Client: Let's open on the starting design, a 72-residue minibinder against a DUF538 family protein from Tracheophyta. How does it sit?
Target sequence: MADQDLKKDAVVWKGPESLKQAISLLEEFKLPGGLLPLEEVIEVGYVKATGYMWITTAKKIEHNFAKIKKLVSYSTSIHGFLSDKKIAKLQGVKAKELLIWAPVGQIMADADDAVKSVHFKSFAGITKTFPTEAFALGE
Starting binder sequence: VFFFLNYKQRKKIAFILVIILADEIDKLNGNAPEDEYLTVDLNDDDDVDVDIDVDELYKIAIELYKRLLSSQ

Folding the sequences together gives this model.
Amino acid sequence: MADQDLKKDAVVWKGPESLKQAISLLEEFKLPGGLLPLEEVIEVGYVKATGYMWITTAKKIEHNFAKIKKLVSYSTSIHGFLSDKKIAKLQGVKAKELLIWAPVGQIMADADDAVKSVHFKSFAGITKTFPTEAFALGE
Amino acid sequence: VFFFLNYKQRKKIAFILVIILADEIDKLNGNAPEDEYLTVDLNDDDDVDVDIDVDELYKIAIELYKRLLSSQ
């Protein structure tokens, strides 16, 4: 019920080529395209009026961002709200912090393009900041 | 002055402790990336949505603290 309400009037792309659409959406909003190194994408949806985006994949993946030495997991259902340089209320993404998987609730790029950092906000007011080049396509 | 720590506040503190201790261990082991820095906003009103209860989070924090001590 609530999920169907969030997806109302969405544009939907299906199949593995839909990953390109998700990457294009990130770049349209000034986010690095490498933030979502997904595989076996089933569909991508986007609601222009609200910024709601969802991605469905066939399997969970874990990706190691070598430049920041962080292991990140991506569930089969990822969703959040896109706005300029930001993904808010992010679900389906977790970062490994030794003994726990810490949920990533928000990702932000810096407001000034000259400052090339990406901020990963977990909960409880914790934010970690990394250089943007760590999240280029293919990293 | 009364200080009340409800479940939400205890879980927030426990989660912060786990993350800070994990970050410190990574630094000591050479697993910290260049230009990484961490900030904590104690006034943030976000609920901690992690599927680990507060007692388990504190047990994890104690384990990480023991690892930190043994690495010195």

Consultant: It uses two helices and a strand. On the binder's first helix, Phe15, Ile16, Val18, Ile19 and Ile25 face a largely nonpolar patch of the target, including Leu98, Ile100, Phe123, Ala124 and Ile126. The binder's strand runs beside a target strand, with backbone hydrogen bonds from Tyr37 to Thr129 and from Thr39 to Thr127; just beyond, Asp41 pairs the same way with Gly125. The second helix lays Ile60, Glu63, Leu64 and Arg67 near target Leu99. Around these, acidic binder residues meet target lysines: Asp23 and Glu36 with Lys128, Asp26 with Lys70, and Asp44 with Lys121. Everything said here about structure or binding comes from computer prediction; none of it has been measured.

Client: Start with p.Phe15Leu, in the first helix. Phe15 reaches target Ile100, Ala102, Ser122, Phe123 and Ile126. What happens to binding in this variant?

Consultant: It likely goes down, so the starting design remains the parent. Leu15 rests on target Ala124 and loses all five of the old contacts. The probable reason is size: leucine is smaller than phenylalanine and has no aromatic ring to fill this nonpolar patch.

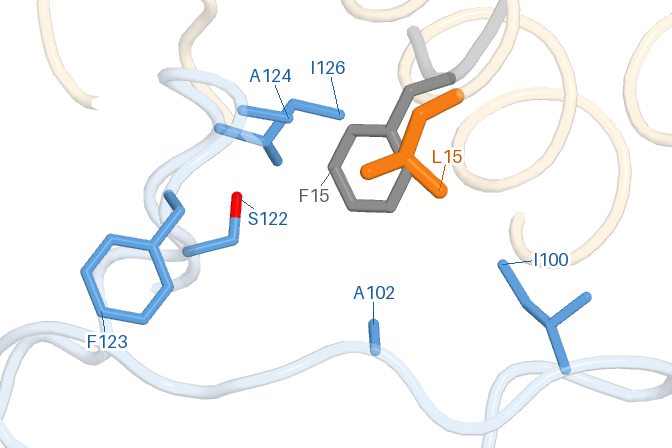
Close-up of p.Phe15Leu, with the old side chain in gray, the new one in orange, and target residues including Ile100, Phe123 and Ile126 in blue. The close-ups each come from a single predicted structure, whose polar contacts are dashed; only those that persist from model to model count as bonds in the text.

Client: The second candidate is p.Lys12Arg/p.Ala22Ser/p.Tyr37Thr. Lys12 lies on target Ala124, and Ala22 on Glu97 and Leu98. Tyr37, in the strand, touches Thr129 as well as pairing with its backbone. Briefly: these edits and binding?

Consultant: Predicted to improve it, so all three edits carry forward into a new parent. Arg12 makes only slight contact with Ala124, Ser22 keeps Leu98, and Thr37 keeps the backbone pairing. Elsewhere, the binder's Glu36 gains a salt bridge with target Lys70, which may help by pairing opposite charges. The edits came together, so none can be credited alone.

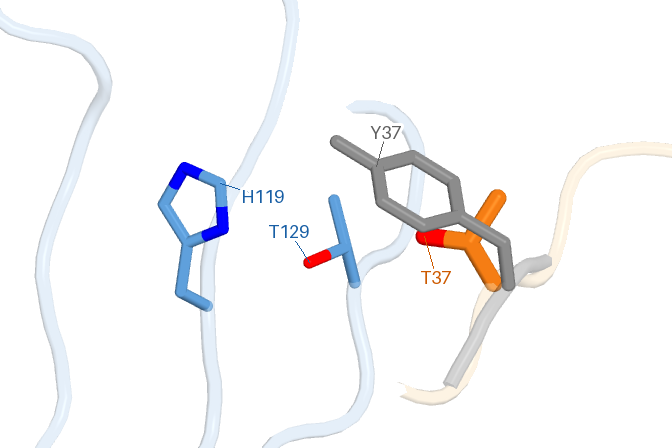
Close-up of p.Tyr37Thr beside target His119 and Thr129.

Client: On that parent, take p.Asp23Val/p.Pro33Leu/p.Ile60Trp. Asp23 forms a salt bridge with target Lys128, Pro33 in the loop sits on Ile68 and Phe130, and Ile60 in the second helix covers Leu99 and Ile100. True or false: this would cost the binder some of its binding to the target?

Consultant: True, and the predicted loss is large; the parent stays. Val23 hardly meets Lys128, Leu33 touches Ile68 and Lys69, and Trp60 keeps both of its neighbors. The binder also loses Gly30's backbone hydrogen bond to Lys69. Valine has no charge to offer a lysine, which probably contributes, though the three edits can't be separated.

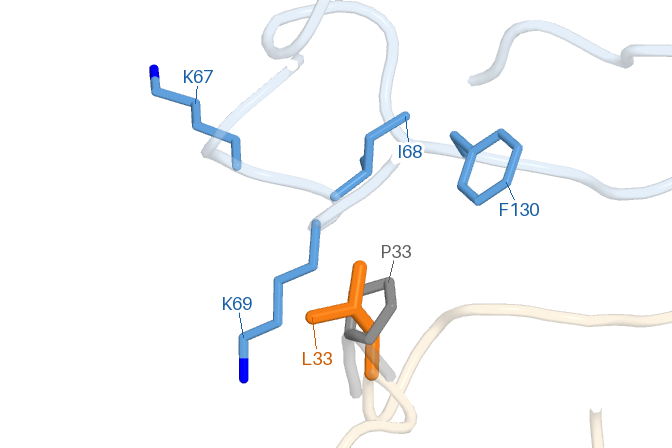
Close-up of p.Pro33Leu near target Lys67, Ile68, Lys69 and Phe130.

Client: Now p.Pro33Ala by itself. The proline still touches target Ile68 and Phe130. Compare this variant with the parent: which binds the target more tightly?

Consultant: The p.Pro33Ala variant, by prediction, and it becomes the parent. Ala33 keeps Ile68 but gives up Phe130. The contacts don't explain the gain, since the smaller residue touches less of the target.

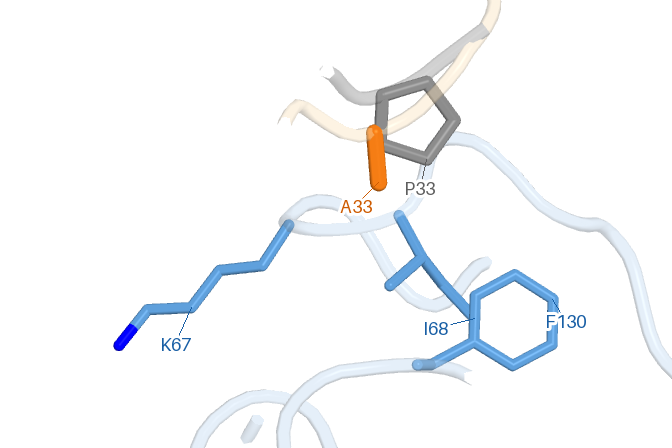
Close-up of p.Pro33Ala near target Lys67, Ile68 and Phe130.

Client: Consider p.Val18Ile/p.Glu63Leu/p.Leu64Phe, which enlarges nonpolar residues on both helices and removes a charge. Val18 rests on target Ile100, Glu63 on Leu99, and Leu64 on Leu98 and Leu99. What happens to binding?

Consultant: It likely goes down, and by a wide margin, so the parent is unchanged. Ile18 adds Leu98 to its contacts and Phe64 keeps both leucines, but Leu63 has no steady partner. Asp23 loses its salt bridge with Lys128, and Ile25 comes off Leu98. The added bulk may shift the helices, though the candidate doesn't show which edit matters most.

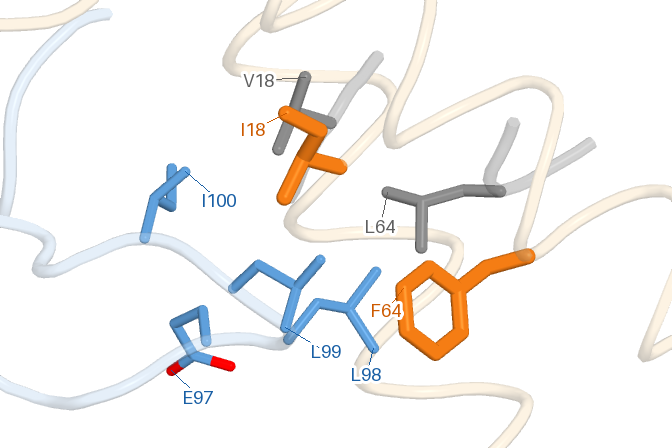
Close-up of p.Val18Ile and p.Leu64Phe around target Glu97, Leu98, Leu99 and Ile100.

Client: And p.Phe15Gln/p.Glu36Trp/p.Ile52Val? In this parent, Phe15 packs against target Ile100, Phe123 and Ile126. Glu36 bridges Lys70 and Lys128 and touches Phe130, while Ile52 lies on Ile100. Briefly: these edits and binding?

Consultant: Predicted to impair it severely; the parent holds. Gln15 keeps Phe123 and picks up Ala124, Trp36 sits on Lys70 and Phe130, and Val52 has no steady contact. A polar side chain at 15 and the loss of a negative charge at 36 both look unfavorable here, but their shares can't be told apart.

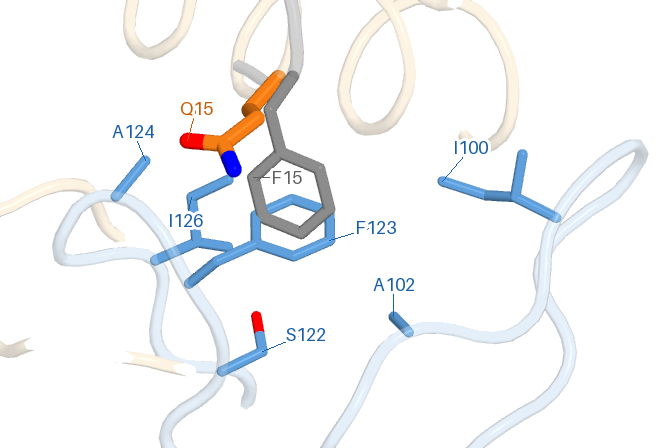
Close-up of p.Phe15Gln among target Ile100, Ala102, Ser122, Phe123, Ala124 and Ile126.

Client: Moving to the strand, p.Leu38Glu/p.Asp41Gln. Leu38 lies against target Lys128, and Asp41 pairs through its backbone with Gly125. True or false: this pair of edits would cost the binder some of its binding?

Consultant: True; binding is predicted to fall, and the parent remains. Glu38 contacts Ile126 and Lys128, and Gln41 keeps the backbone pairing. However, Phe15 leaves Phe123 and Ile126 for Ala124. A charge opposite Lys128 might look attractive, yet it doesn't rescue this candidate, perhaps because it also sits against nonpolar Ile126.

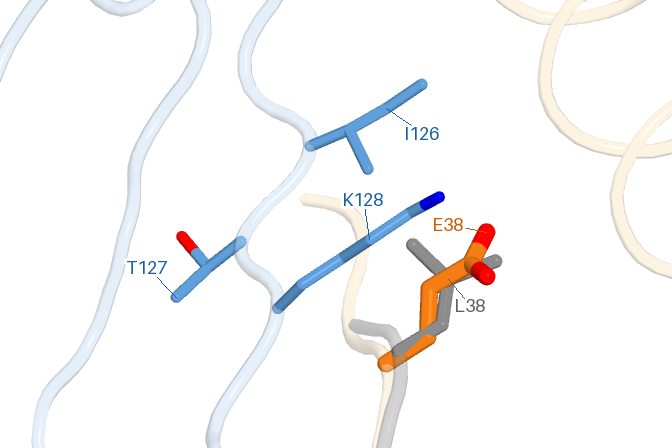
Close-up of p.Leu38Glu near target Ile126, Thr127 and Lys128.

Client: Then p.Leu38Asn alone, with the same leucine contact on target Lys128. Which is expected to bind more tightly, this variant or the parent?

Consultant: The parent does, according to the predictions, so it stays. Asn38 still touches Lys128, but the salt bridges from Asp26 to Lys70 and from Glu36 to Lys128 disappear. As a single edit, this isolates the position: the likely reason is that polar asparagine is a poor stand-in for a nonpolar leucine.

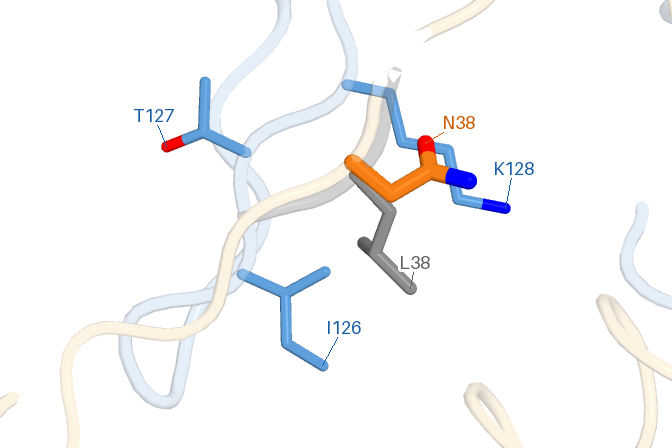
Close-up of p.Leu38Asn near target Ile126, Thr127 and Lys128.

Client: In the second helix, p.Leu64Ile. Leu64 covers target Leu98 and Leu99. What happens to binding?

Consultant: It likely stays put, and the parent is kept. Ile64 rests on the same two leucines. The two side chains are equally nonpolar and nearly the same size, which probably accounts for the tie.

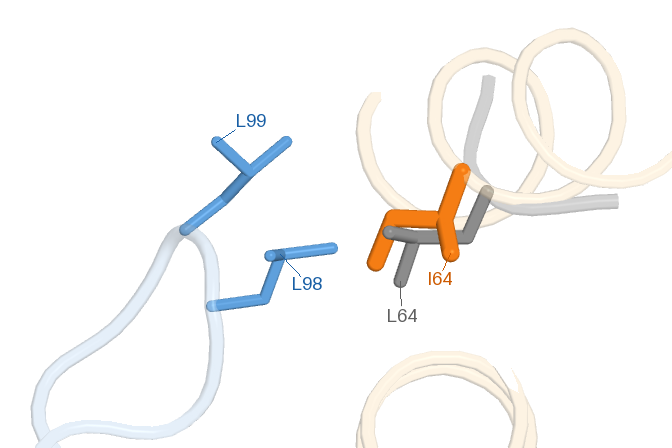
Close-up of p.Leu64Ile against target Leu98 and Leu99.

Client: Take p.Ile19Leu/p.Glu63Gly. Ile19 touches target Glu97 and Ile126, and Glu63 touches Leu99. Briefly: binding?

Consultant: Predicted to be impaired; the parent stays. Leu19 actually gains contacts, adding Ile100 and Ala102. Gly63 has none, and around it Leu64 loses Leu98 while Arg67 loses Leu99. Glycine tends to loosen a helix, which could explain the weaker second-helix contacts, but the paired edits leave that unproven.

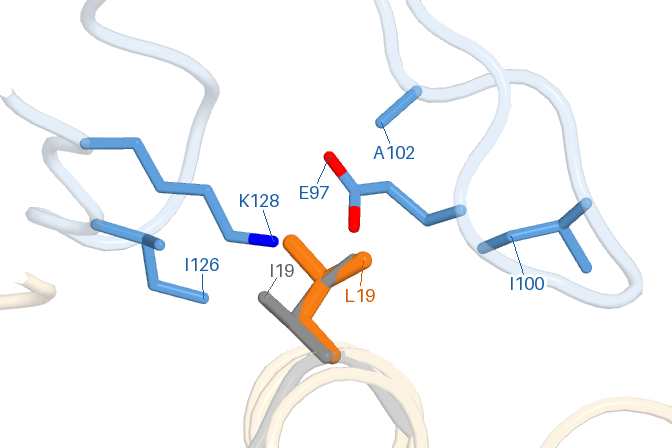
Close-up of p.Ile19Leu with target Glu97, Ile100, Ala102, Ile126 and Lys128.

Client: Now p.Asp41Tyr/p.Asp47Lys, both in the loop after the strand. Asp41 has its backbone pairing with target Gly125, and Asp47 only grazes Phe123. True or false: the edits would cost the binder some of its binding?

Consultant: True, with a large predicted loss, so the parent is retained. Tyr41 preserves the pairing, and Lys47 even gains a backbone hydrogen bond with Phe123. Meanwhile Phe15 comes away from Phe123, Ile16 leaves Ala124, and Asp44 no longer rests on Gly125. Those shifts accompany the loss, but the contacts don't reveal which edit drives it.

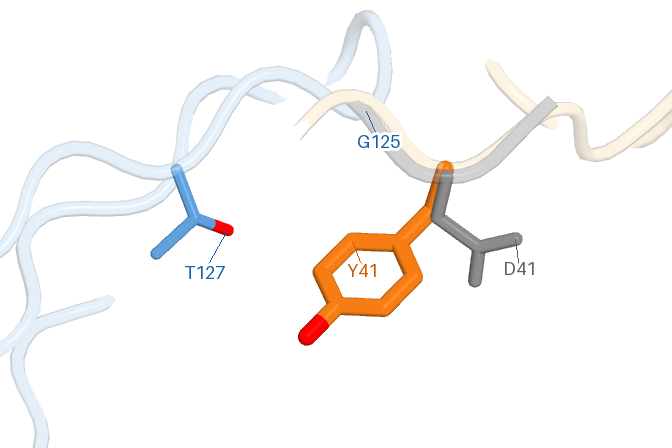
Close-up of p.Asp41Tyr near target Gly125 and Thr127.

Client: Back on the first helix, p.Ser22His/p.Ile25Met/p.Asp26Trp. Ser22 and Ile25 both touch target Leu98. Asp26 has a salt bridge with Lys70, though it also lies near the like-charged Glu97. Which is expected to bind better, this candidate or the parent?

Consultant: The parent, by a wide predicted margin, and it carries on. His22 stays on Leu98, Met25 finds no steady contact, and Trp26 lies over Lys69 and Lys70. Asp23 also loses its salt bridge with Lys128. Losing negative charge beside the lysines is a plausible cause, but it arrives with two other edits.

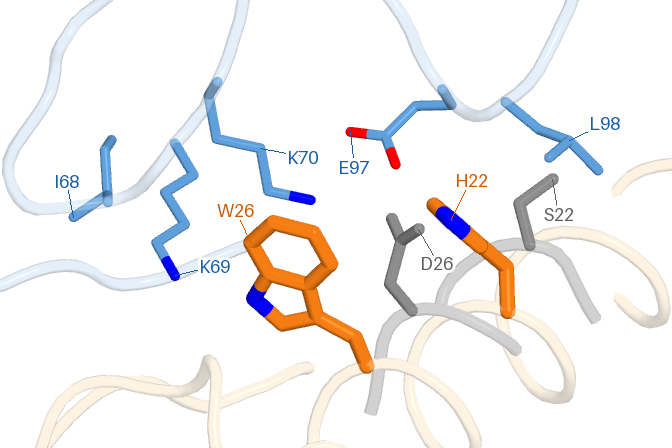
Close-up of p.Ser22His and p.Asp26Trp near target Ile68, Lys69, Lys70, Glu97 and Leu98.

Client: What happens to binding with p.Thr37Glu? Thr37 holds a backbone pairing with target Thr129.

Consultant: It likely stays about the same, so the parent stands. Glu37 makes the same backbone pairing. Since that bond doesn't depend on the side chain, the chemistry at 37 probably matters little for this swap.

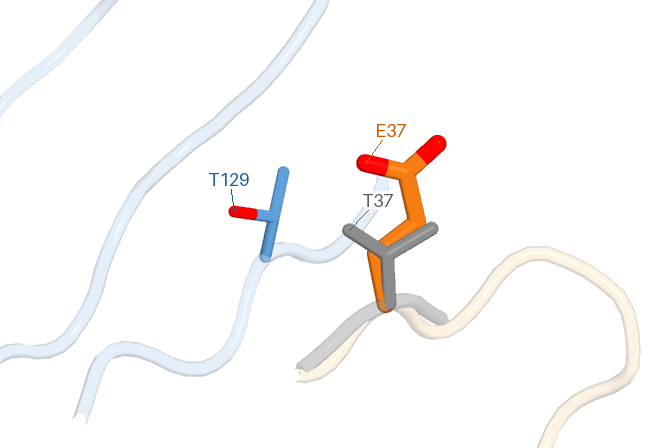
Close-up of p.Thr37Glu beside target Thr129.

Client: Try p.Phe15Gln/p.Val40Pro/p.Asp41Gln. Phe15 is on target Ile100, Phe123 and Ile126. Val40 skims Ala124, Gly125 and Ile126, and Asp41 pairs with the backbone of Gly125. Briefly: binding?

Consultant: Predicted to be badly impaired; the parent stays. The model can't place this binder on the target with any confidence, so there are no new contacts to interpret. Proline lacks the backbone hydrogen that strands normally use for pairing, so p.Val40Pro may disturb the strand, but the combination doesn't isolate it.

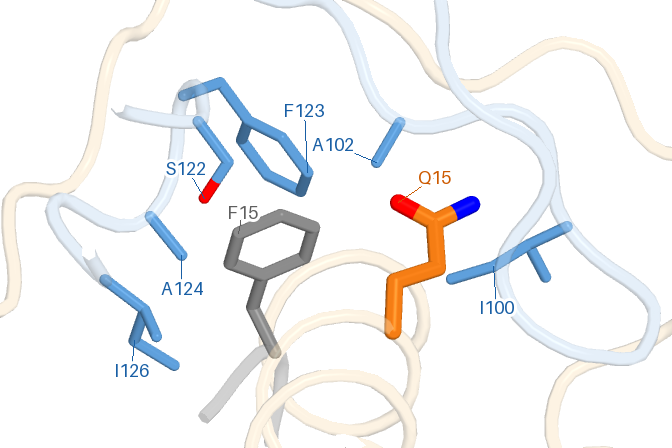
Close-up of p.Phe15Gln among target Ile100, Ala102, Ser122, Phe123, Ala124 and Ile126.

Client: On the first helix, p.Ile16Asp alone. Ile16 packs against target Ala124 and Ile126. True or false: the edit would cost the binder some of its binding?

Consultant: True, and the predicted drop is large, so the parent is kept. Asp16 still touches Ile126 but not Ala124, and neighboring Phe15 leaves Phe123 and Ile126. With only one edit, the inference is fairly direct: a negative charge suits this nonpolar spot badly.

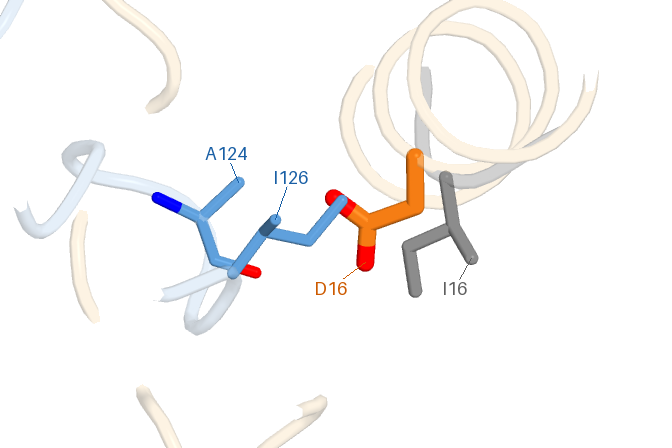
Close-up of p.Ile16Asp near target Ala124 and Ile126.

Client: Next, p.Ser22Ala/p.Asp44Ala. Ser22 touches target Leu98, while Asp44 has a salt bridge with Lys121 and rests on Gly125. Compared with the parent, which binds more tightly?

Consultant: The parent is predicted to, and it remains in place. Ala22 touches both Glu97 and Leu98, but Ala44 only brushes the loop at Phe123, Ala124 and Gly125, and the Lys121 bridge is gone. Phe15 also moves off Phe123. The contacts don't show which edit is responsible.

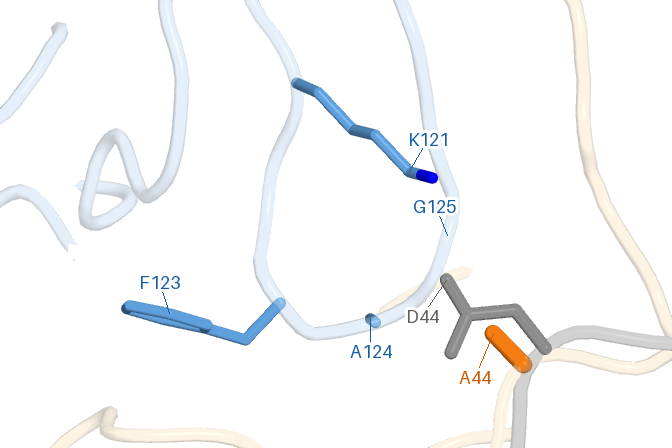
Close-up of p.Asp44Ala near target Lys121, Phe123, Ala124 and Gly125.

Client: What about p.Glu36Asp/p.Asp41Leu? Glu36 bridges target Lys70 and Lys128 and touches Phe130; Asp41 pairs with Gly125 through the backbone. What happens to binding?

Consultant: It likely goes down sharply, leaving the parent as it was. Asp36 stays on Phe130 but loses both lysine bridges, while Leu41 keeps its backbone pairing. Aspartate carries the same charge on a shorter side chain, so it may not reach the lysines. The change at 41 could also contribute.

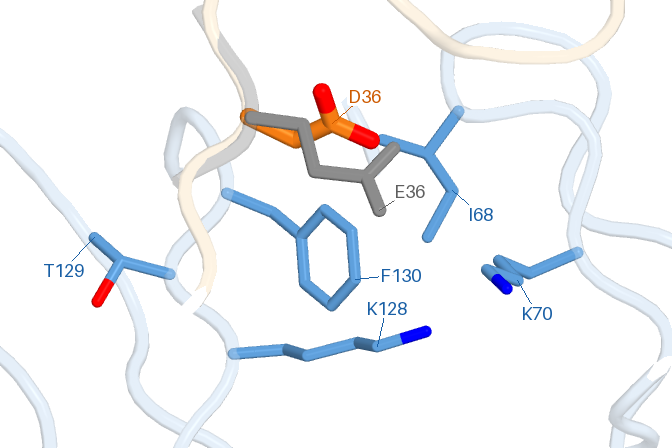
Close-up of p.Glu36Asp near target Ile68, Lys70, Lys128, Thr129 and Phe130.

Client: Then p.Asp23Lys/p.Ile25Tyr/p.Asn31Gly. Asp23 pairs with target Lys128, Ile25 sits on Leu98, and Asn31 just grazes Lys69 and Lys70. Briefly: binding?

Consultant: Predicted to be impaired, so the parent stays. Lys23 has no steady contact, Tyr25 holds on to Leu98, and Gly31 still grazes Lys69. Asp26 also loses its bridge to Lys70. Putting a positive charge opposite Lys128 is the likeliest problem, though the other two edits may share the blame.

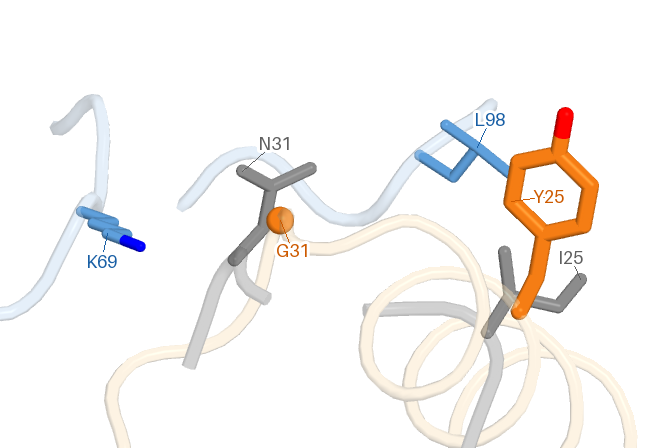
Close-up of p.Ile25Tyr and p.Asn31Gly near target Lys69 and Leu98.

Client: Consider p.Asp44Ala/p.Asp49Pro. Asp44 again has its salt bridge with target Lys121 and its contact with Gly125, while Asp49 touches Phe123. True or false: this would cost the binder some of its binding?

Consultant: False; it is predicted to gain binding, and both edits carry into a new parent. Ala44 rests on Ala124, and Pro49 touches Pro103 as well as Phe123. Phe15 also reaches Pro103. Swapping two charged residues for less polar ones may suit this nonpolar stretch. Since p.Asp44Ala also appears in a candidate that falls, its effect seems to depend on its companions.

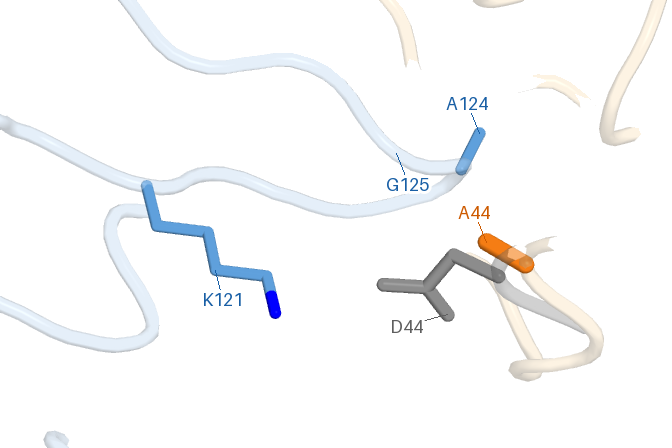
Close-up of p.Asp44Ala near target Lys121, Ala124 and Gly125.

Client: Which design comes out best overall, and how does it compare with the start?

Consultant: That last parent, carrying p.Lys12Arg/p.Ala22Ser/p.Pro33Ala/p.Tyr37Thr/p.Asp44Ala/p.Asp49Pro. It is predicted to bind far better than the starting design, with a confidently modelled interface.
Best binder sequence: VFFFLNYKQRKRIAFILVIILSDEIDKLNGNAAEDETLTVDLNADDDVPVDIDVDELYKIAIELYKRLLSSQ

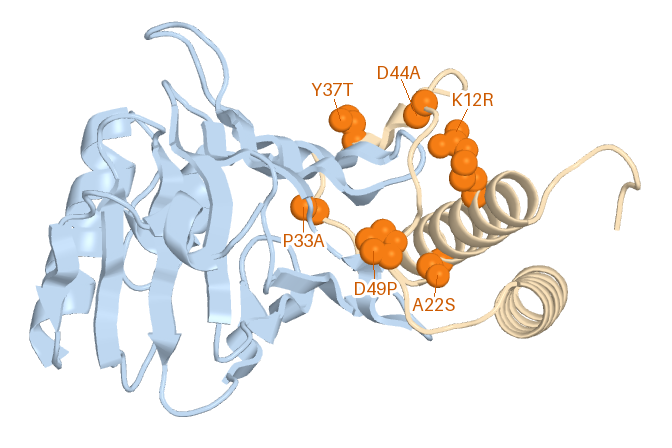
The whole final complex, with the target in pale blue, the binder in pale orange, and the side chains that differ from the start shown as orange spheres.

Client: What, then, does this target want from a binder?

Consultant: The predictions favor a nonpolar first helix over the target's Ile100, Phe123, Ala124 and Ile126. Position 15 favors a large aromatic: leucine alone weakens predicted binding, and glutamine appears only in candidates that fall sharply. Position 16 should stay nonpolar and avoid a negative charge. In the strand, leucine at 38 is favored over asparagine, and probably over glutamate. At 37 the backbone pairing seems to matter more than the side chain, since threonine and glutamate score alike.

Around that core, the target's lysines favor acidic partners: aspartate at 23 and 26 and the longer glutamate at 36. Every replacement tried there accompanies a loss, though always alongside other edits. An acid isn't needed everywhere, as alanine at 44 is tolerated when proline sits at 49. On the second helix, leucine or isoleucine at 64 serves equally well against Leu98 and Leu99. Alanine is favored over proline at 33, for reasons the contacts leave open. The main things to avoid are polar or charged residues in the nonpolar patch and the loss of acids that face lysines.